The target is ribonuclease 3 from Porphyromonas.

Target sequence: MLSDILGFKPSRIAFYELAFRHSSCSLVDDEGYRLNNERLEFLGDSVLATAISGYLYRQHPHWDEGDMSQRRSAIVKRQINNVVAKKLRLDRFLIVRGEISQMSSDIMGNTLEALIGAIYLDKGYQAAEKFVLTRFIPVFHELEDSLTDTTTNYKSLLLEWAQKHHLNLEFRLISEPKRAHGHFNYAVFVDGHRIGSGIGMNKKEAHQNAAHDALEKLKRARDYRQKKKSSSSSEPE

Starting nanobody, numbered sequentially along the chain: QLQLVESGGGLVQAGGSMRLSCAASRNISDFVVGWHRQAPGKQRELVAKIMFEKLKTADSVKGRFTISRDNTKNTVYLQMNSLKVEDTAVYYCAAYDFYERETYWGQGTQVTVSS

The two are predicted to dock like this:
Amino acid sequence: MLSDILGFKPSRIAFYELAFRHSSCSLVDDEGYRLNNERLEFLGDSVLATAISGYLYRQHPHWDEGDMSQRRSAIVKRQINNVVAKKLRLDRFLIVRGEISQMSSDIMGNTLEALIGAIYLDKGYQAAEKFVLTRFIPVFHELEDSLTDTTTNYKSLLLEWAQKHHLNLEFRLISEPKRAHGHFNYAVFVDGHRIGSGIGMNKKEAHQNAAHDALEKLKRARDYRQKKKSSSSSEPE
Amino acid sequence: QLQLVESGGGLVQAGGSMRLSCAASRNISDFVVGWHRQAPGKQRELVAKIMFEKLKTADSVKGRFTISRDNTKNTVYLQMNSLKVEDTAVYYCAAYDFYERETYWGQGTQVTVSS
Repeated sequence: MLSDILGFKPSRIAFYELAFRHSSCSLVDDEGYRLNNERLEFLGDSVLATAISGYLYRQHPHWDEGDMSQRRSAIVKRQINNVVAKKLRLDRFLIVRGEISQMSSDIMGNTLEALIGAIYLDKGYQAAEKFVLTRFIPVFHELEDSLTDTTTNYKSLLLEWAQKHHLNLEFRLISEPKRAHGHFNYAVFVDGHRIGSGIGMNKKEAHQNAAHDALEKLKRARDYRQKKKSSSSSEPE
Repeated sequence: QLQLVESGGGLVQAGGSMRLSCAASRNISDFVVGWHRQAPGKQRELVAKIMFEKLKTADSVKGRFTISRDNTKNTVYLQMNSLKVEDTAVYYCAAYDFYERETYWGQGTQVTVSS
């Protein structure tokens, strides 16, 4: 539902229908003017920039204009708009002729800006600003964190190991939290054999810990085999 | 899904240079792409990664290694300069799909730096 993305119930549905109407599906009004999302995109671009500028002003009271301008440029980009729009799954509401995959990659980011324009016209600036701060900014930070995160992804390493050895890897739920602050318990299996387990406060953490446990066990098994060969002074393995 | 194929590895003298390439089987322009390495007996570690025009480079190679990409060729590069013996490792290309939170890995290419 669109209201889940917005965080409120739309009042003026027509603005949102227009925001999701790509120029390939333009309507023509009684006066001959085209109706599509392009004018809302124009409006939404300015609203987004204003909301981000306000955010930076409040978050960094000691930054000068140059610092804020550089940071805003990193946030308000065509590429970032496209990512945010895709993360929010705005494609589900898009009124377009043809396949999205065959169209400009910027259609998604343009739709996001048009949506912001629609929110502004429907509910005013404070609602549009709140949408930017609660839906846009968190996605941008997650994307930025994915670049700077140096944490080892144990699940990915275990998947790569399994692929290299032509083995089937499966994570199986052992238990769910019985209460709000309980833990997920997952086990990881290779071709039906349990090779690790882990707990976490969510599925992702439990999978990561299960994969870490499995990799440690595999490393110990490999180290034992190599130590055994070295101790016996045997020829090739 | 997504296939990554590394090339350009081999033997190089300390102080030398080498360029690694990673060809992707499809468009990776909005992936977080990068290079990791694993020396014998060590854990796999990040070398460098890039998303759009933003870069992250490991401190151990900062100033010596440069990641870049050519989106028209679906290819990621690692330029390695001033190579040291401790840079000897298998170098892996990685591509992280932000939307699915899935990482794809190449098979790796050996880099050996001789003194």

All structures and binding outcomes here are computed predictions rather than experimental measurements.

## Mutant 1

Problem: What does D30E/E53N, in the binder's CDR1 and CDR2, do to the starting design?

Solution: Computed binding goes down sharply. Binder D30 and E53 originally form salt bridges with target K86 and K77, respectively. Lengthening one acid and neutralizing the other may disturb both pairings, but the mutant cannot be placed reliably. The start remains the working design.

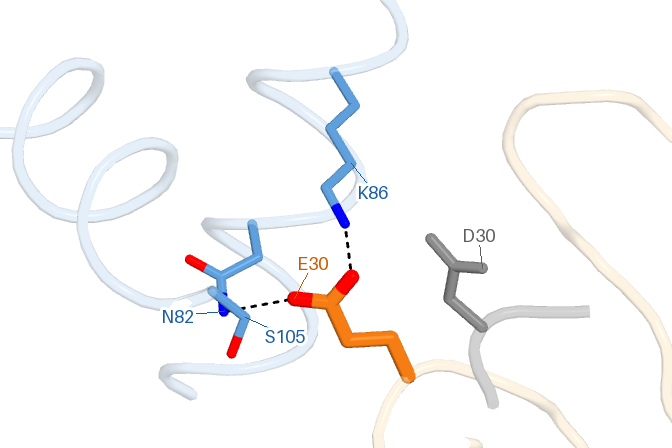
D30E near target N82, K86 and S105, with the old side chain gray, the new one orange and target residues blue. The close-ups each come from a single predicted structure, whose polar contacts are dashed; a bond that most other predictions lack is treated as absent in the text.

## Mutant 2

Problem: How does F52H/E53W, at neighboring CDR2 positions, fare?

Solution: The calculation strongly disfavors it. The binder gives up F52, which rests against target Q79 and V83, and the acid that pairs with target K77. A more polar ring or a bulky, uncharged tryptophan could be responsible, and no dependable complex emerges to tell us which.

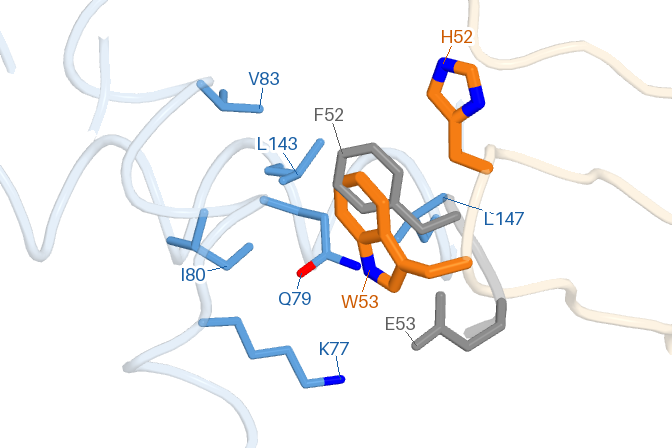
F52H/E53W beside target K77, Q79, I80 and V83.

## Mutant 3

Problem: Suppose we make V32Q/Y96L, in CDR1 and CDR3. What follows?

Solution: Affinity is expected to fall greatly, and the binding mode becomes uncertain. In the working design, V32 touches target L147 and Y96 lies against target S146. Polar glutamine may suit a leucine neighbor poorly, although losing the tyrosine could matter as much.

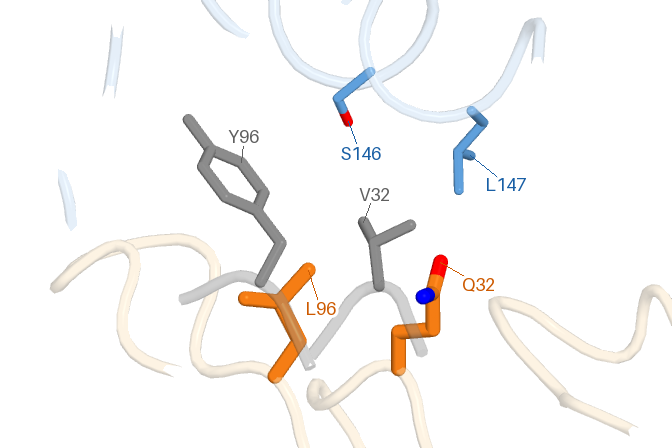
V32Q/Y96L with target S146 and L147.

## Mutant 4

Problem: Where does L55I/Y96R, in CDR2 and CDR3, take computed binding?

Solution: Far down, with no convincing placement on the target. Binder L55 only grazes target L147, and isoleucine is a mild replacement. Suspicion therefore falls on trading the ring beside target S146 for a flexible, charged arginine, though the pair cannot establish that.

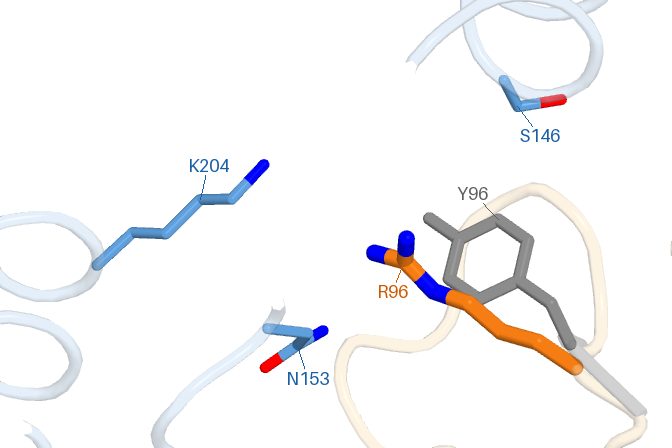
Y96R laid onto the working design's pose, near target S146, N153 and K204.

## Mutant 5

Problem: What about F98V alone, in CDR3?

Solution: It is heavily disfavored by the calculation. Binder F98 spans target V83, K87, V139, E142 and L143. The smaller valine plausibly covers too little of that patch in this setting, but there is no trustworthy pose to inspect.

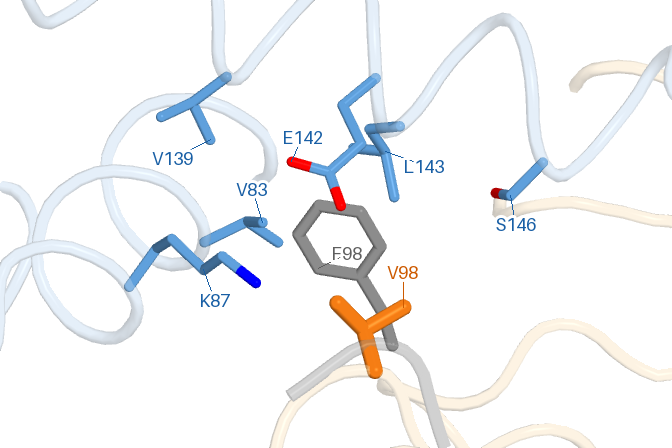
F98V overlaid on the working design's pose, among target V83, K87, V139, E142 and L143.

## Mutant 6

Problem: And if the adjacent residue changes too, giving F98V/Y99L?

Solution: Computed binding goes up, and this becomes the working design. Binder V98 touches target E142 and L143 and makes a backbone hydrogen bond with target K87. Binder L99 lies against target K86 and K87, whereas the tyrosine met V83 and K86.

Elsewhere, binder Y96 gains a hydrogen bond to target E142 and binder D30 reaches target V83, while binder K49 loses its bond to the backbone of target L147. Since F98V alone fares badly, Y99L makes the difference here, perhaps by letting the loop settle around the valine.

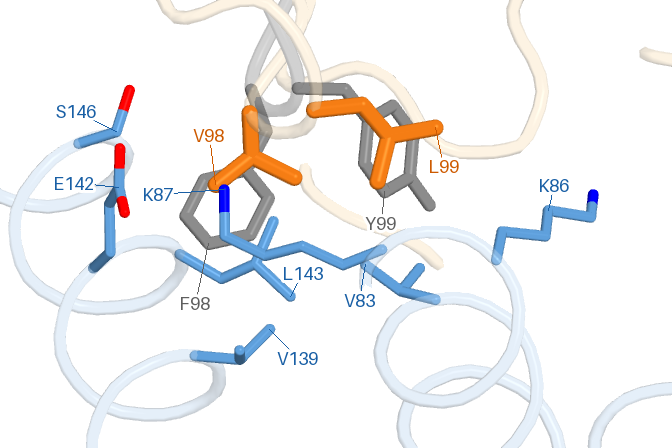
F98V/Y99L with target V83, K86, K87, E142 and L143.

## Mutant 7

Problem: What happens when CDR2 exchanges a charge for a ring through K54Y?

Solution: The mutation is expected to enhance affinity, and it is carried forward. Binder K54 touched target L147, yet Y54 makes no lasting contact. Instead the pose shifts: framework H36 meets target L147 and hydrogen bonds to its backbone, and binder V32 reaches target L143. Binder K49 lets go of target L147 and D149. The benefit therefore appears indirect, arising from how the nanobody sits.

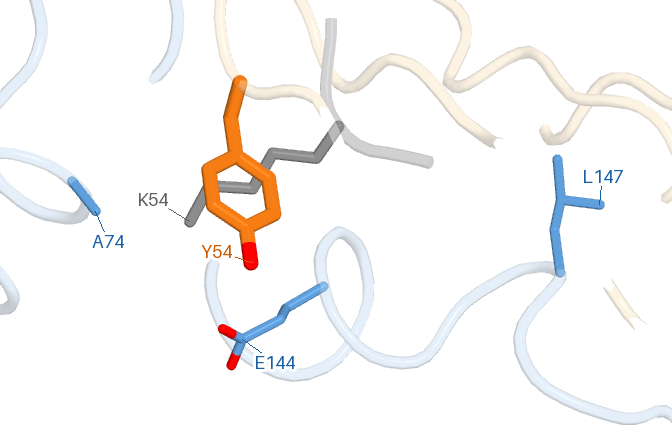
K54Y with target A74, E144 and L147.

## Mutant 8

Problem: How does the calculation treat V33R in CDR1?

Solution: It disfavors the mutation, so V33 stays. Both side chains merely brush target L147, and the contacts do not explain the decline. The pose does move, possibly to accommodate the long arginine.

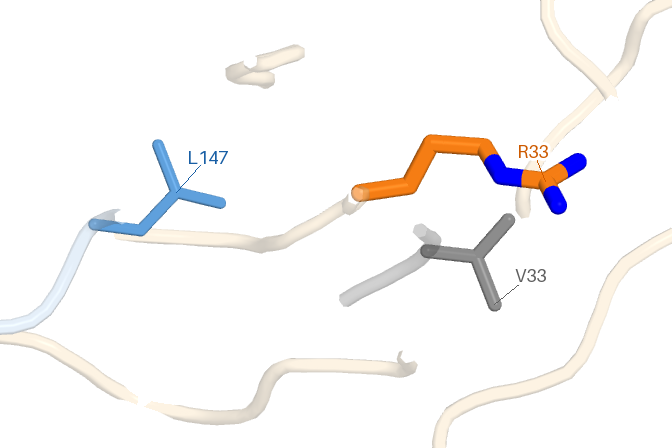
V33R near target L147.

## Mutant 9

Problem: What comes of placing glycines in CDR2 with M51G/E53G?

Solution: Computed binding drops steeply, leaving no well-defined complex. Binder M51 had nestled against target F140, L143 and E144, while binder E53 paired with target K77. Glycine can supply neither interaction and may also loosen the loop.

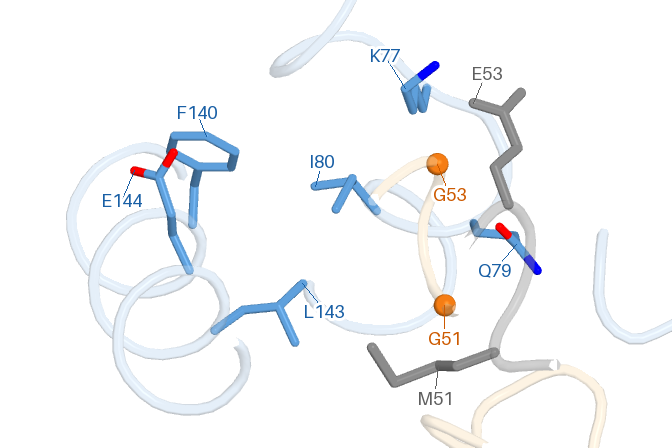
M51G/E53G with target K77, F140, L143 and E144.

## Mutant 10

Problem: Y96F removes a hydroxyl from CDR3. Which way does the prediction move?

Solution: The mutation is expected to reduce affinity greatly. Binder Y96 lies along target E142, S146 and L147 and hydrogen bonds to that glutamate. Phenylalanine keeps the ring, so the hydroxyl's bond is the likely loss, although the mutant's pose is too uncertain to confirm it.

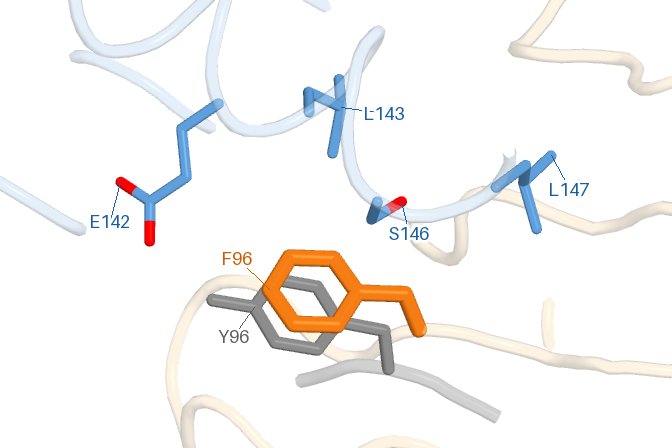
Y96F beside target E142, L143, S146 and L147.

## Mutant 11

Problem: What if V98K/R101W relocates a positive charge within CDR3?

Solution: The pair is strongly disfavored, and the calculation finds no reliable arrangement. Binder R101 sits near the like charge of target K87 but forms a salt bridge with target E142, which tryptophan cannot do. Meanwhile, lysine at binder position 98 would bring charge toward target K87 and the nonpolar L143. Either could be costly.

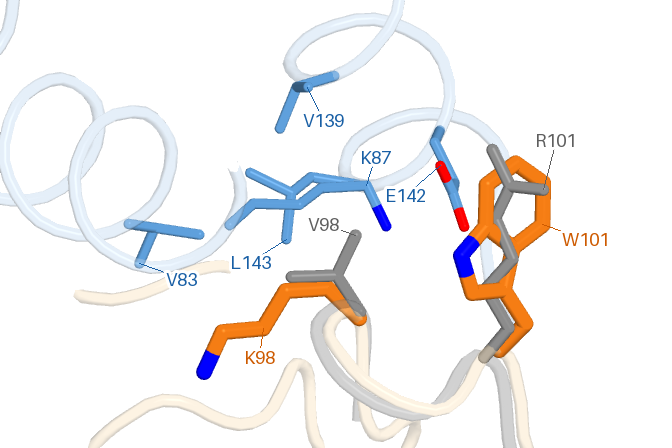
V98K/R101W laid onto the working design's pose, near target K87, E142 and L143.

## Mutant 12

Problem: What does restoring the CDR3 tyrosine with L99Y do now?

Solution: The calculation favors it, and it joins the working design. Binder Y99 keeps leucine's contacts with target K86 and K87 and adds target V83, probably thanks to its broader ring. As the pose shifts, binder V98 trades packing against target E142 for packing against K87.

This sequence differs from mutant 5 only by K54Y, so the value of pairing V98 with Y99 evidently depends on a residue in another loop.

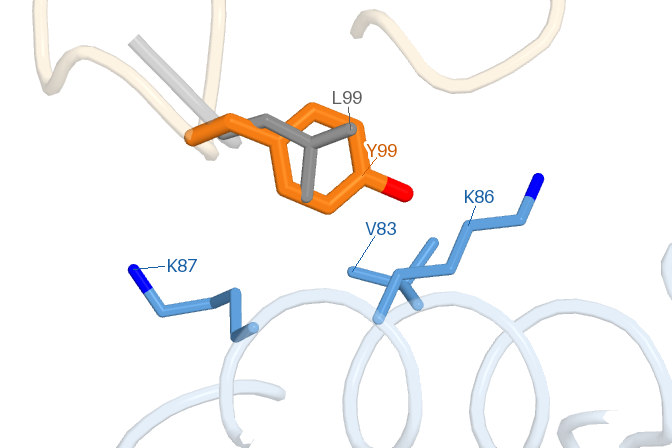
L99Y with target V83, K86 and K87.

## Mutant 13

Problem: How do the new hydroxyls of E53Y/V98S, in CDR2 and CDR3, affect computed binding?

Solution: It goes down. Binder Y53 touches target Q79 in place of the salt bridge to K77. Binder S98 keeps the backbone bond and adds hydrogen bonds to target K87 and E142, but lacks valine's packing against target V83, K87 and L143. The new polar bonds apparently fail to repay the combined losses.

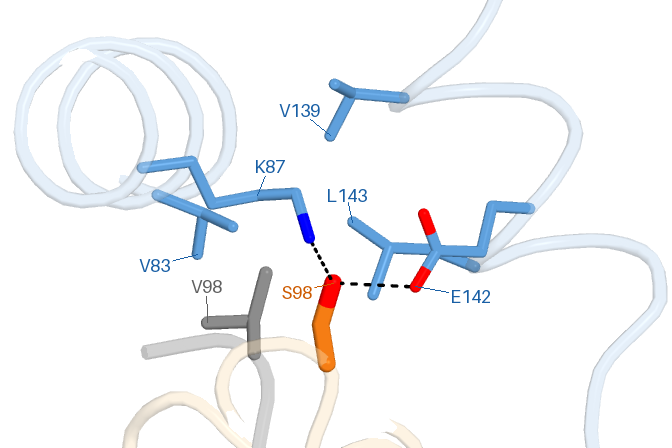
V98S among target V83, K87, E142 and L143.

## Mutant 14

Problem: What should we expect from Y96D/T103N, both in CDR3?

Solution: Predicted affinity is much reduced, and no credible pose remains. Binder T103 hardly reaches target L147, making Y96D the likelier cause, though it is not isolated. Aspartate removes the ring and would set a negative charge near target E142.

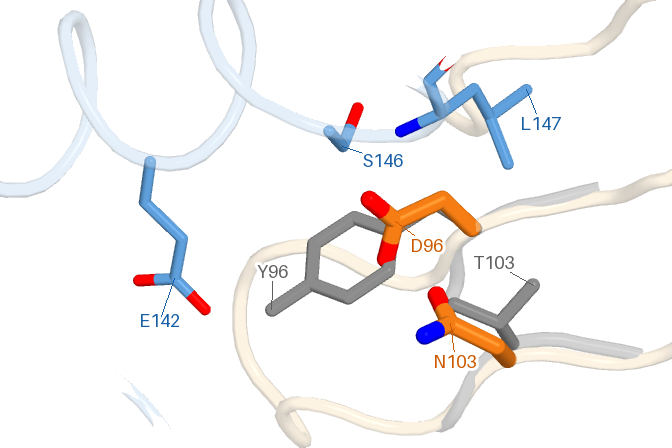
Y96D/T103N overlaid on the working design's pose, beside target E142, S146 and L147.

## Mutant 15

Problem: V32M/M51F enlarges nonpolar side chains in CDR1 and CDR2. What is the effect?

Solution: Computed binding falls a long way. Binder M32 keeps target L147 but loses L143, while binder F51 keeps target L143 and exchanges F140 and E144 for I80 and V83. Binder F52 and D30 lose target I80 and V83, respectively, although binder K49 regains target L147. The extra bulk may be displacing neighbors that already fit.

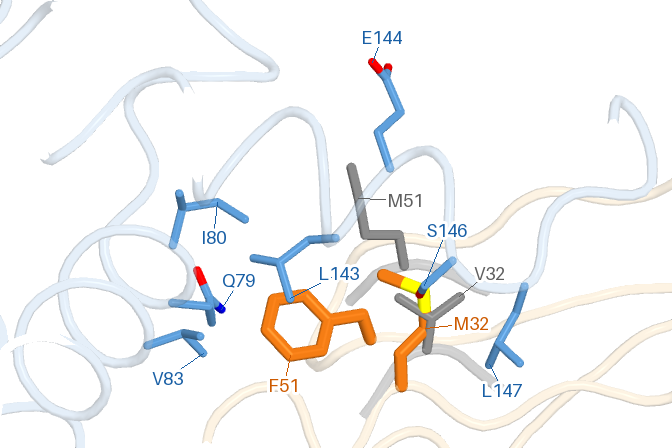
V32M/M51F with target I80, V83, L143, E144 and L147.

## What the target wants

The best design overall is mutant 12, which carries K54Y/F98V relative to the start and is predicted to bind far better.

Final sequence: QLQLVESGGGLVQAGGSMRLSCAASRNISDFVVGWHRQAPGKQRELVAKIMFEYLKTADSVKGRFTISRDNTKNTVYLQMNSLKVEDTAVYYCAAYDVYERETYWGQGTQVTVSS

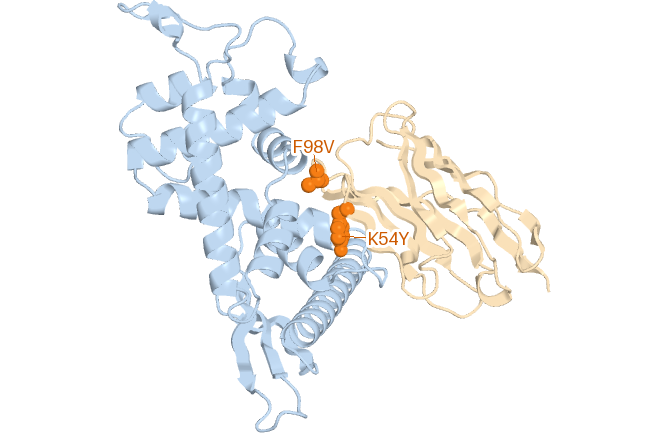
The final complex, with the target pale blue, the binder pale orange and the side chains that differ from the start as orange spheres.

The predictions favor close nonpolar packing over target I80, V83, F140, L143 and L147. The binder supplies it through compact valines at 32 and 98, a flexible methionine at 51, and aromatic rings at 52 and 99. Valine at 98 is favored only alongside Y99L or K54Y, so these positions are best judged together.

Around that packing, the predictions favor matched polar partners: binder acids at 30 and 53 for target K86 and K77, and binder Y96, with its hydroxyl, and R101 for target E142. Binder H36 and K49 add hydrogen bonds to the target's backbone.

They disfavor replacing Y96, even with phenylalanine, and placing arginine at binder position 33. With less certainty, because the mutations come in pairs, they also argue against removing the binder's acid at 53, enlarging 32 and 51 together, or making 98 polar or charged.